Substitutions in a minibinder against FliW

The binder covered a surface made mostly of loops on FliW, a flagellar assembly factor from Brevibacillus fluminis. One loop ran from a pair of aspartates into a leucine and a phenylalanine, a helical turn nearby carried a tryptophan and a lysine, and a largely nonpolar stretch near the C-terminus completed the site. The structures and outcomes described here came from a computational model, so they are plausible predictions that no experiment has checked.

The target sequence: MGGGGSMLVQTPLFGEISIDREKVVTFQHGIPGFENEKQFVFLPMDDSLFTVMQSVTSSLHFIVVRPFQLFPDYDFEIPTSFVNQLEIKEPDEVVIYNIVVLHDDWKKSTVNMQAPIVINSRNGKGLQIVLNQYKIKQPLFPQSVQVKNG

The starting binder, 94 residues long: LPTVEVELEVEVLSDERVRARLRILDSPDGEEVELEGSIPKDSVPKSVLRRALAAIRRLGRNSARVRARIDFGQLLRLIAALQRSEDAVITIRN

Predicted complex (target, then binder):
Amino acid sequence: MGGGGSMLVQTPLFGEISIDREKVVTFQHGIPGFENEKQFVFLPMDDSLFTVMQSVTSSLHFIVVRPFQLFPDYDFEIPTSFVNQLEIKEPDEVVIYNIVVLHDDWKKSTVNMQAPIVINSRNGKGLQIVLNQYKIKQPLFPQSVQVKNG
Amino acid sequence: LPTVEVELEVEVLSDERVRARLRILDSPDGEEVELEGSIPKDSVPKSVLRRALAAIRRLGRNSARVRARIDFGQLLRLIAALQRSEDAVITIRN
């Protein structure tokens, strides 16, 4: 039978799951702090803004969000060197995720806006970049909710 | 993943939209946070929406109230939809 089909991935949150090999995103040099972790899958959670960024080879995982759903003013240029490394040809190839840090008090949870994960969806290449102009600990619970006394 | 207890009142507006009133029941410091607005049906967690629609059909009403424990990602998605609503109302009571 053909060789490029499915693979089994062990996940702490979902148990063992079957994943199309075409869904694997390759980080050539890993991500900062986890340089040996080079292959991840992105598993959306049902009815949720959260996605699980799951290592294919270990139990390592991160909770991530697509930032533009919460922060429409989040805007940056990808440095040319990274555009070349990712082989980005068209803007619609780009997918952005940011890592969430969950807190026991859920209102205090944050998202790292300084270090987005950038993926070329056409070829499955990813890397994490650093944008010094943004916060490492951006509050995830909306801070712009208008308060009205009832 | 953290979960949050909520109460959601759902009123059917059309095939694709509901009016939702969200109360967050796990508010620290005694604050009651309530958000209300017209949102797409698919913004409501599927299990909660299914329960609300079943109650509406069973009771012959146009709205139903559902208490549920949902995860934080589901809560954030619902809040984001309510905040984008043109008729959003947000109430905080101490």
């Amino acid at each position: 039978m053909g060789g490029g089909g499915s693979m089994l991935v062990q996940t702490p949150l979902f148990g063992e799951i079957s994943i199309d090999r075409e869904k694997v995103v390759t980080f050539q040099h890993g991500i900062p702090g986890f340089e040996n972790e080079k292959q991840f899958v992105f598993l959306p959670m049902d009815d949720s803004l959260f996605t699980v960024m799951q290592s294919v080879t270990s139990s390592l995982h991160f909770i991530v969000v697509r930032p533009f759903q919460l922060f429409p003013d989040y805007d940056f240029e990808i440095p040319t060197s990274f555009v070349n490394q990712l082989e980005i040809k068209e803007p619609d190839e780009v997918v952005i995720y940011n890592i969430v840090v969950l807190h026991d008090d859920w209102k205090k949870s944050t998202v790292n806006m300084q270090a987005p994960i950038v993926i070329n969806s056409r070829n499955g290449k990813g890397l994490q970049i650093v944008l010094n102009q943004y916060k490492i600990k951006q509050p995830l619970f909306p801070q712009s909710v208008q308060v009205k006394n009832g | 993943l953290p979960t949050v207890e909520v109460e959601l009142e759902v009123e059917v507006l059309s095939d694709e939209r509901v009016r939702a009133r969200l109360r967050i029941l796990d508010s620290p410091d005694g604050e009651e946070v309530e958000l209300e607005g017209s949102i797409p049906k698919d913004s409501v967690p599927k299990s909660v929406l299914r329960r609300a629609l079943a109650a509406i059909r069973r009771l012959g009403r146009n709205s139903a109230r559902v208490r549920a424990r949902i995860d934080f990602g589901q809560l954030l998605r619902l809040i984001a939809a309510l905040q984008r609503s043109e008729d959003a109302v947000i109430t905080i009571r101490n």

The binder's second helix supplied much of the starting interface. Its Phe72 lay against the target's Phe50, Leu102, Trp106, Ser109 and Leu140, and its Gly73 made a backbone-to-backbone hydrogen bond with the target's Leu49. Each mutant carried one substitution in the binder and was compared with the running best, initially this design.

Q83E, on the second helix, came out ahead in the prediction. Gln83 had rested against the target's Pro142, whereas the glutamate formed a hydrogen bond with Ser144. The binder's Glu31 also gained packing and a backbone hydrogen bond at the target's Val147, and Phe72 reached the target's Phe141. A carboxylate is a good acceptor for a serine hydroxyl, but the benefit may have owed as much to those other adjustments. This mutant became the running best.

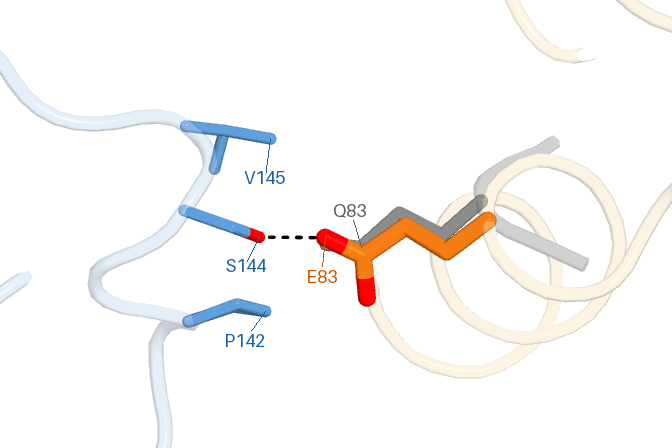
Q83E beside the target's Pro142, Ser144 and Val145, with the old side chain in gray, the new one in orange and target residues in blue. Dashes in these pictures mark polar contacts in a single prediction; the text follows the consensus of the predictions, so the two can differ.

D29E, in a binder loop, was predicted to be neutral. Asp29 had formed a salt bridge with the target's Lys107, but the longer glutamate found no lasting partner, and Glu31 lost its hydrogen bond to Val147. Neither interaction seemed essential, perhaps because exposed polar groups do nearly as well with water. The running best kept Asp29.

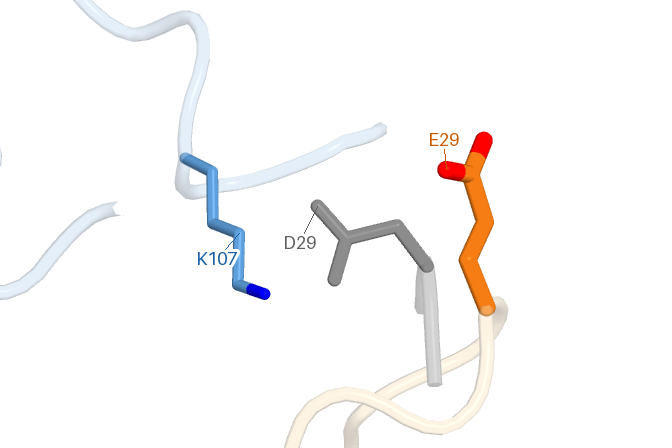
D29E near the target's Lys107.

I90L, in the binder's fifth strand, ranked worse and was dropped. Both side chains packed against the target's Val145, but with leucine the binder's Glu31 lost its hold on Val147 and Glu83 its bond to Ser144. Isoleucine branches close to the backbone and suits strands, so moving the branch outward may have shifted how this edge met the target.

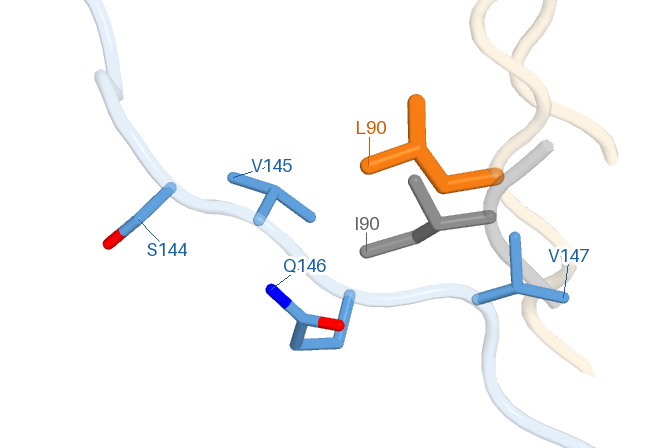
I90L alongside the target's Ser144, Val145, Gln146 and Val147.

The loop substitution E31W fell behind in the prediction. Glu31 had made a salt bridge with the target's Lys107 as well as its contacts with Val147, and tryptophan replaced them with nothing persistent. Packing was also lost between the binder's Leu1 and Phe50, Leu35 and Val145, and Phe72 and Phe141. The bulky, uncharged ring apparently found no pocket and unsettled the fit more widely, so Glu31 stayed.

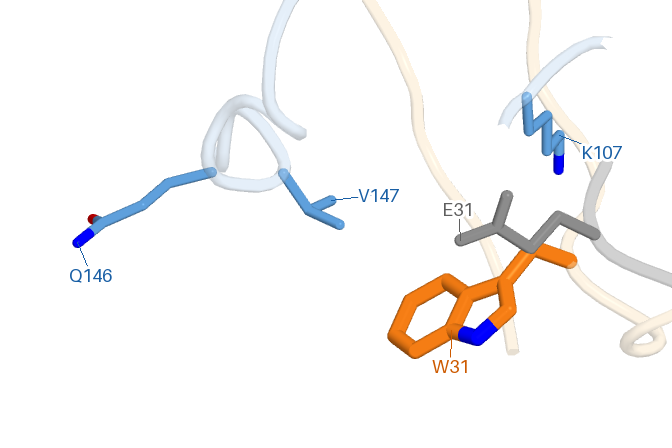
E31W with the target's Lys107, Gln146 and Val147.

I92V left the ranking about where it was and was not adopted. In the fifth strand, Ile92 had touched the target's Val145, Gln146 and Val147, and valine kept the contacts with both valines. A smaller side chain with the same branching seemed sufficient for this nonpolar patch.

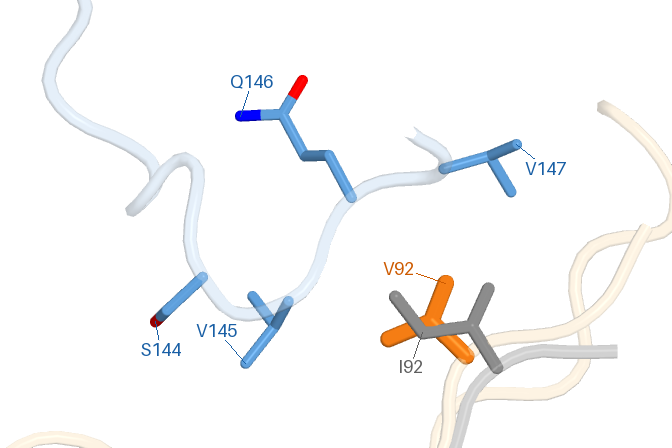
I92V against the target's stretch from Ser144 to Val147.

P28G was also predicted to be neutral. From its loop, Pro28 had leaned on the target's Asp105, Trp106 and Lys107, while glycine made no consistent contact. The binder's Leu1 also left Phe50, and its Arg84 lost a hydrogen bond to the backbone of the target's Gln69. The proline's packing and rigidity apparently counted for little, though it remained in the running best.

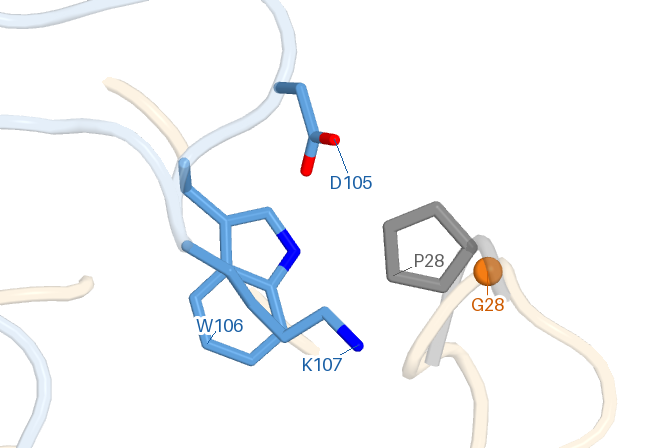
P28G next to the target's Asp105, Trp106 and Lys107.

At the binder's N-terminus, L1F made no appreciable difference to the prediction. Leucine had packed against the target's Met45, Phe50 and Ile63, and the larger phenylalanine extended this to Leu13 and Leu102. Meanwhile, the binder's Gln74 lost its hydrogen bond to the backbone of Asp46. The changes may have offset each other, or packing by a mobile chain end may have mattered little. Leu1 was retained.

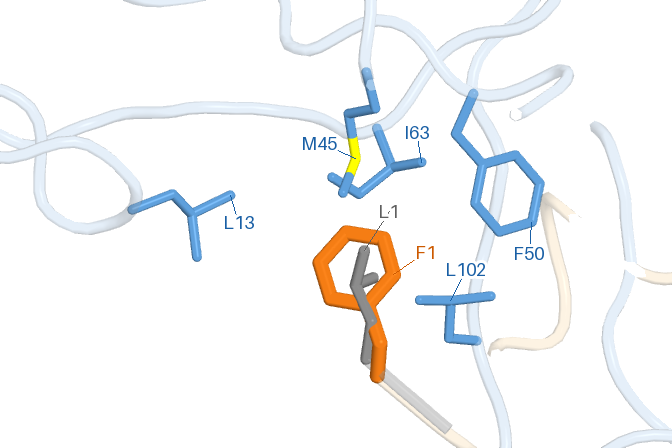
L1F among the target's Leu13, Met45, Phe50, Ile63 and Leu102.

Q74N, on the second helix, was predicted to be deleterious and was discarded. Gln74 had hydrogen-bonded to the backbone of the target's Asp46 while lying along Asp47 and Ser48. Asparagine bonded to the backbones of both aspartates but no longer packed on Ser48. Elsewhere, Phe72 gained contact with Leu102 and Glu31 lost its bond to Val147. The added hydrogen bonding did not pay off, possibly because the shorter side chain fitted this loop less well and is less favorable in a helix.

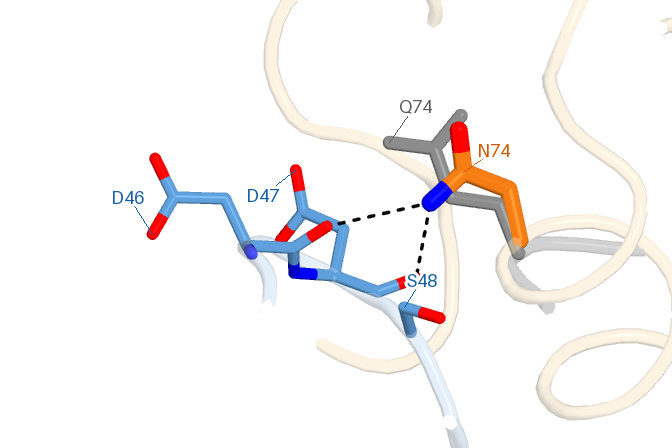
Q74N beside the target's Asp46, Asp47 and Ser48.

L76M, further along that helix, ranked worse. Leu76 had sat among the target's Leu49, Phe50, Leu140 and Phe141, and methionine kept all but Phe50. Although the binder's Ile79 gained contact with Pro142, its Pro2 came away from Trp106 and its Glu31 from Val147. Branched leucine probably filled this hydrophobic cluster better than the slender, flexible methionine, and it stayed in place.

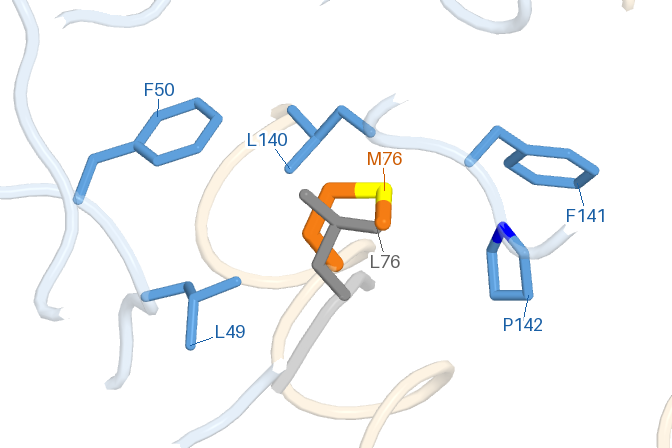
L76M amid the target's Leu49, Phe50, Leu140, Phe141 and Pro142.

Q74R came out behind in the prediction and was not kept. Arginine reproduced glutamine's hydrogen bond to the backbone of the target's Asp46 and its packing on Asp47 and Ser48, so the contacts did not explain the result. No salt bridge appeared despite the nearby aspartates. With both a shorter and a longer replacement faring worse, glutamine may simply have been the best-sized of the three.

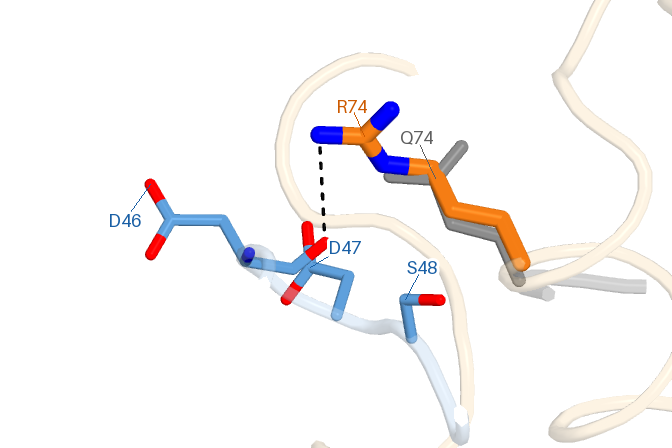
Q74R at the target's loop of Asp46, Asp47 and Ser48.

P45S, in the loop leading into the binder's first helix, was predicted to be deleterious. Proline had only grazed the target's Asp47, and serine actually packed against it, so lost contact was not the explanation. One possibility was that proline's ring held the backbone in a useful shape just before the binder's Lys46, which also engaged Asp47. Pro45 remained.

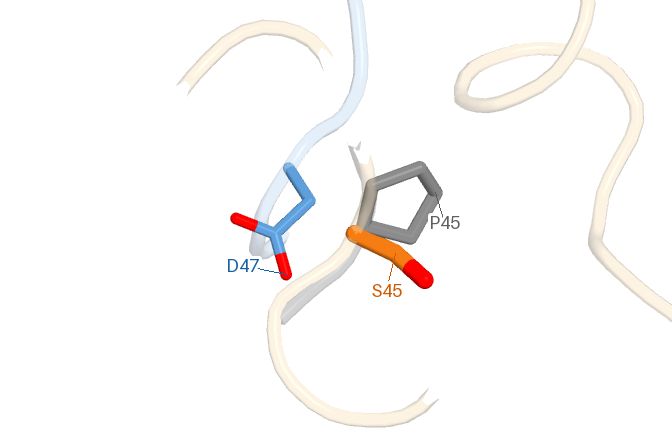
P45S near the target's Asp47.

The loop substitution S27L ranked better. Ser27 had hydrogen-bonded to the target's Lys107, whereas leucine packed against the neighboring Trp106. Glu31 gave up both its salt bridge with Lys107 and its bond to Val147, and Leu76 lost contact with Phe141. Covering the tryptophan's broad ring with a nonpolar side chain was presumably worth more than those losses. This mutant, carrying Q83E/S27L, became the running best.

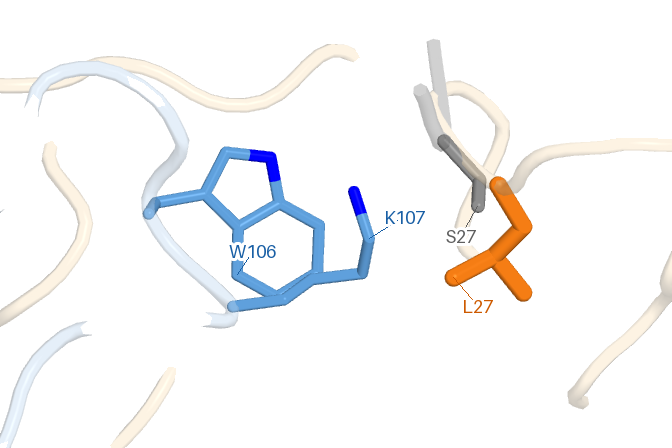
S27L with the target's Trp106 and Lys107.

V6I, in the binder's first strand, was predicted to be neutral and was not carried forward. Neither residue made sustained contact with the target, and the strand appeared to accommodate the extra methylene without consequence.

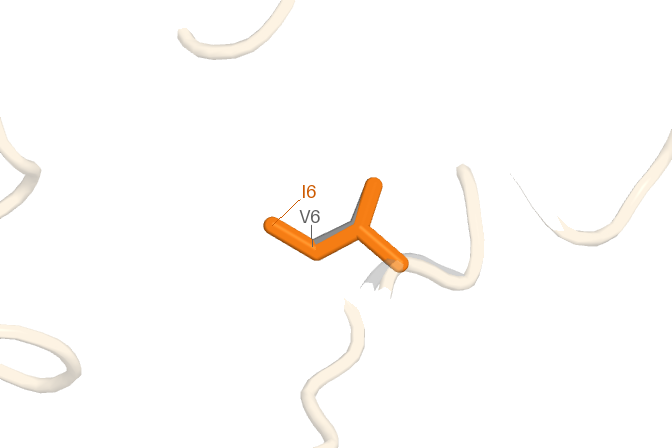
V6I, with no target residue close enough to be drawn.

K46R, on the first helix, ranked about level with the running best. Lys46 had held the target's Asp47 through a salt bridge and a backbone hydrogen bond. Arginine preserved both, packed against Asp47 and added a salt bridge to Asp46. Either positive side chain seemed adequate for this acidic loop, with the extra pairing perhaps too exposed to help. The lysine was kept.

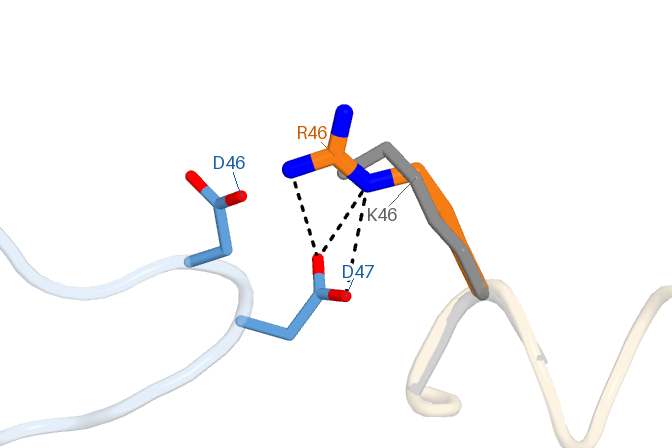
K46R facing the target's Asp46 and Asp47.

With S43E, the prediction was essentially unchanged, and Ser43 stayed. This binder loop position had no stable target contact before or after, so the new negative charge probably just faced solvent.

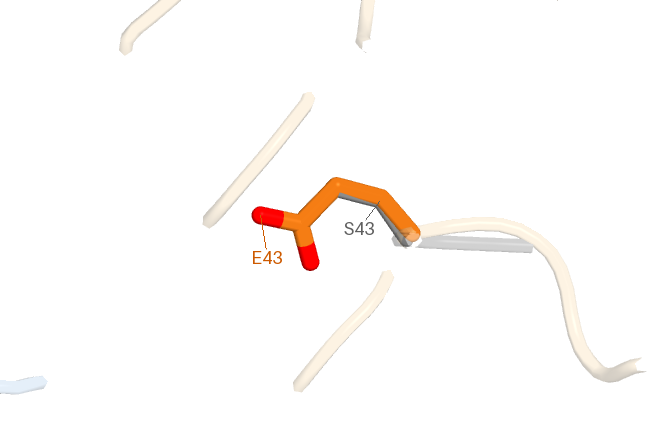
S43E, which has no target residue near enough to show.

E83R was predicted to be neutral, despite reversing a charge. Arginine gave up the hydrogen bond to the target's Ser144 and only brushed that residue and Pro142. Phe72 also lost contact with Phe141, and Ile92 with Gln146. This suggested that, at least with Leu27 present, neither the serine bond nor a negative charge was required, and it cautioned against crediting the earlier gain to that bond alone. The running best retained Glu83.

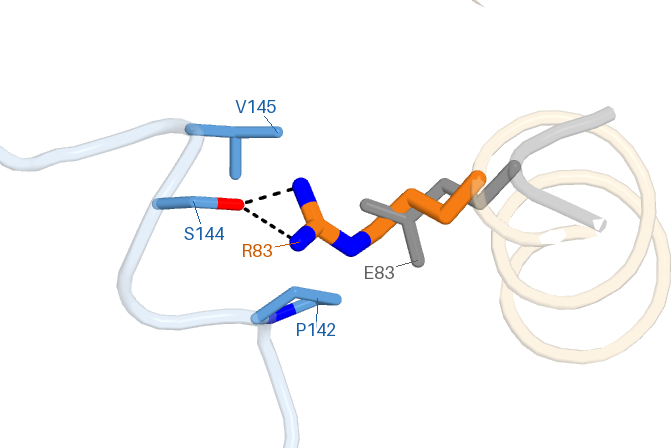
E83R beside the target's Pro142, Ser144 and Val145.

R77H, on the second helix, came out neither ahead nor behind and was not adopted. Both residues lay along the target's Asp47, Ser48 and Leu49, and histidine added a hydrogen bond to the backbone of Asp47. Covering the loop seemed to matter more here than arginine's charge.

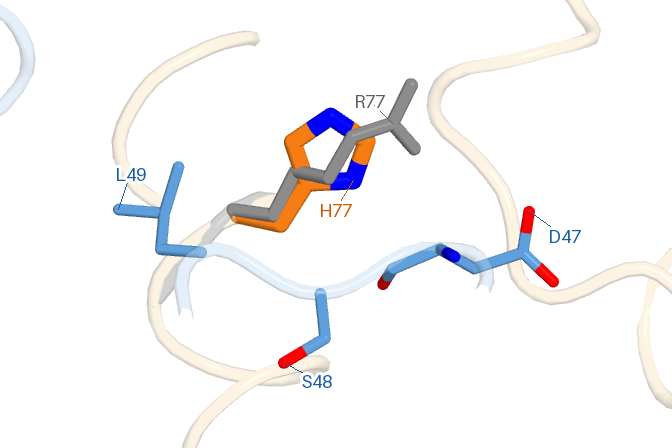
R77H along the target's Asp47, Ser48 and Leu49.

I24F, in the binder's second strand, ranked about the same, so Ile24 remained. Isoleucine had packed against the target's Trp106 and Phe141, while phenylalanine kept Trp106 and traded Phe141 for Val145. The binder's Leu27, Lys46 and Leu75 gained packing on Lys107, Asp47 and Phe141 respectively, but Pro2 lost Trp106, and Phe72 lost Leu140 and Phe141. The larger ring appeared to redistribute the packing without improving it.

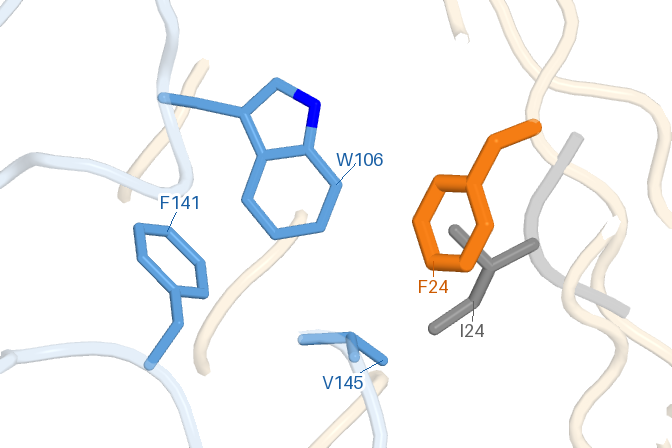
I24F among the target's Trp106, Phe141 and Val145.

The best design overall was the Q83E/S27L mutant. It ranked far better than the starting binder, and its interface was predicted with confidence.

Its sequence: LPTVEVELEVEVLSDERVRARLRILDLPDGEEVELEGSIPKDSVPKSVLRRALAAIRRLGRNSARVRARIDFGQLLRLIAALERSEDAVITIRN

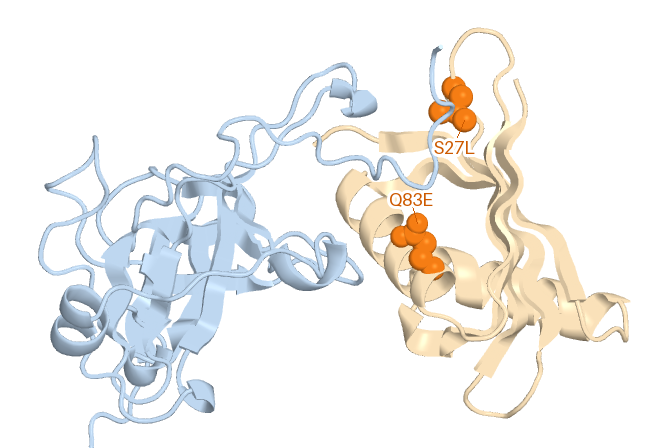
The whole final complex, with the target in pale blue, the binder in pale orange and the side chains changed by Q83E/S27L as orange spheres.

Taken together, the predictions favored nonpolar coverage of the target's Trp106 and of the cluster formed by Leu49, Phe50, Leu140 and Phe141. The binder's Phe72 spanned both, Leu76 and Ile79 lay on the cluster, and Pro2, Val4, Ile24, Leu27 and Leu75 surrounded the tryptophan. Several of these, including Phe72, were never varied, so their importance was inferred from contacts. Where alternatives were tried, leucine was preferred over serine at 27 and over methionine at 76. Against the target's Val145 and Val147, the model favored isoleucine at 90 and accepted isoleucine or valine at 92.

At the target's acidic loop, the predictions favored proline at binder position 45 and glutamine at 74, beside the backbone hydrogen bond from Gly73. Lysine or arginine served at 46, and arginine or histidine at 77. Near the target's Ser144, glutamate at 83 outranked glutamine, with arginine about as good as glutamate. The changes to avoid, by these predictions, were tryptophan at 31, serine at 45, asparagine or arginine at 74, methionine at 76 and leucine at 90. Extra bulk, hydrogen bonds or salt bridges did not by themselves earn a better prediction.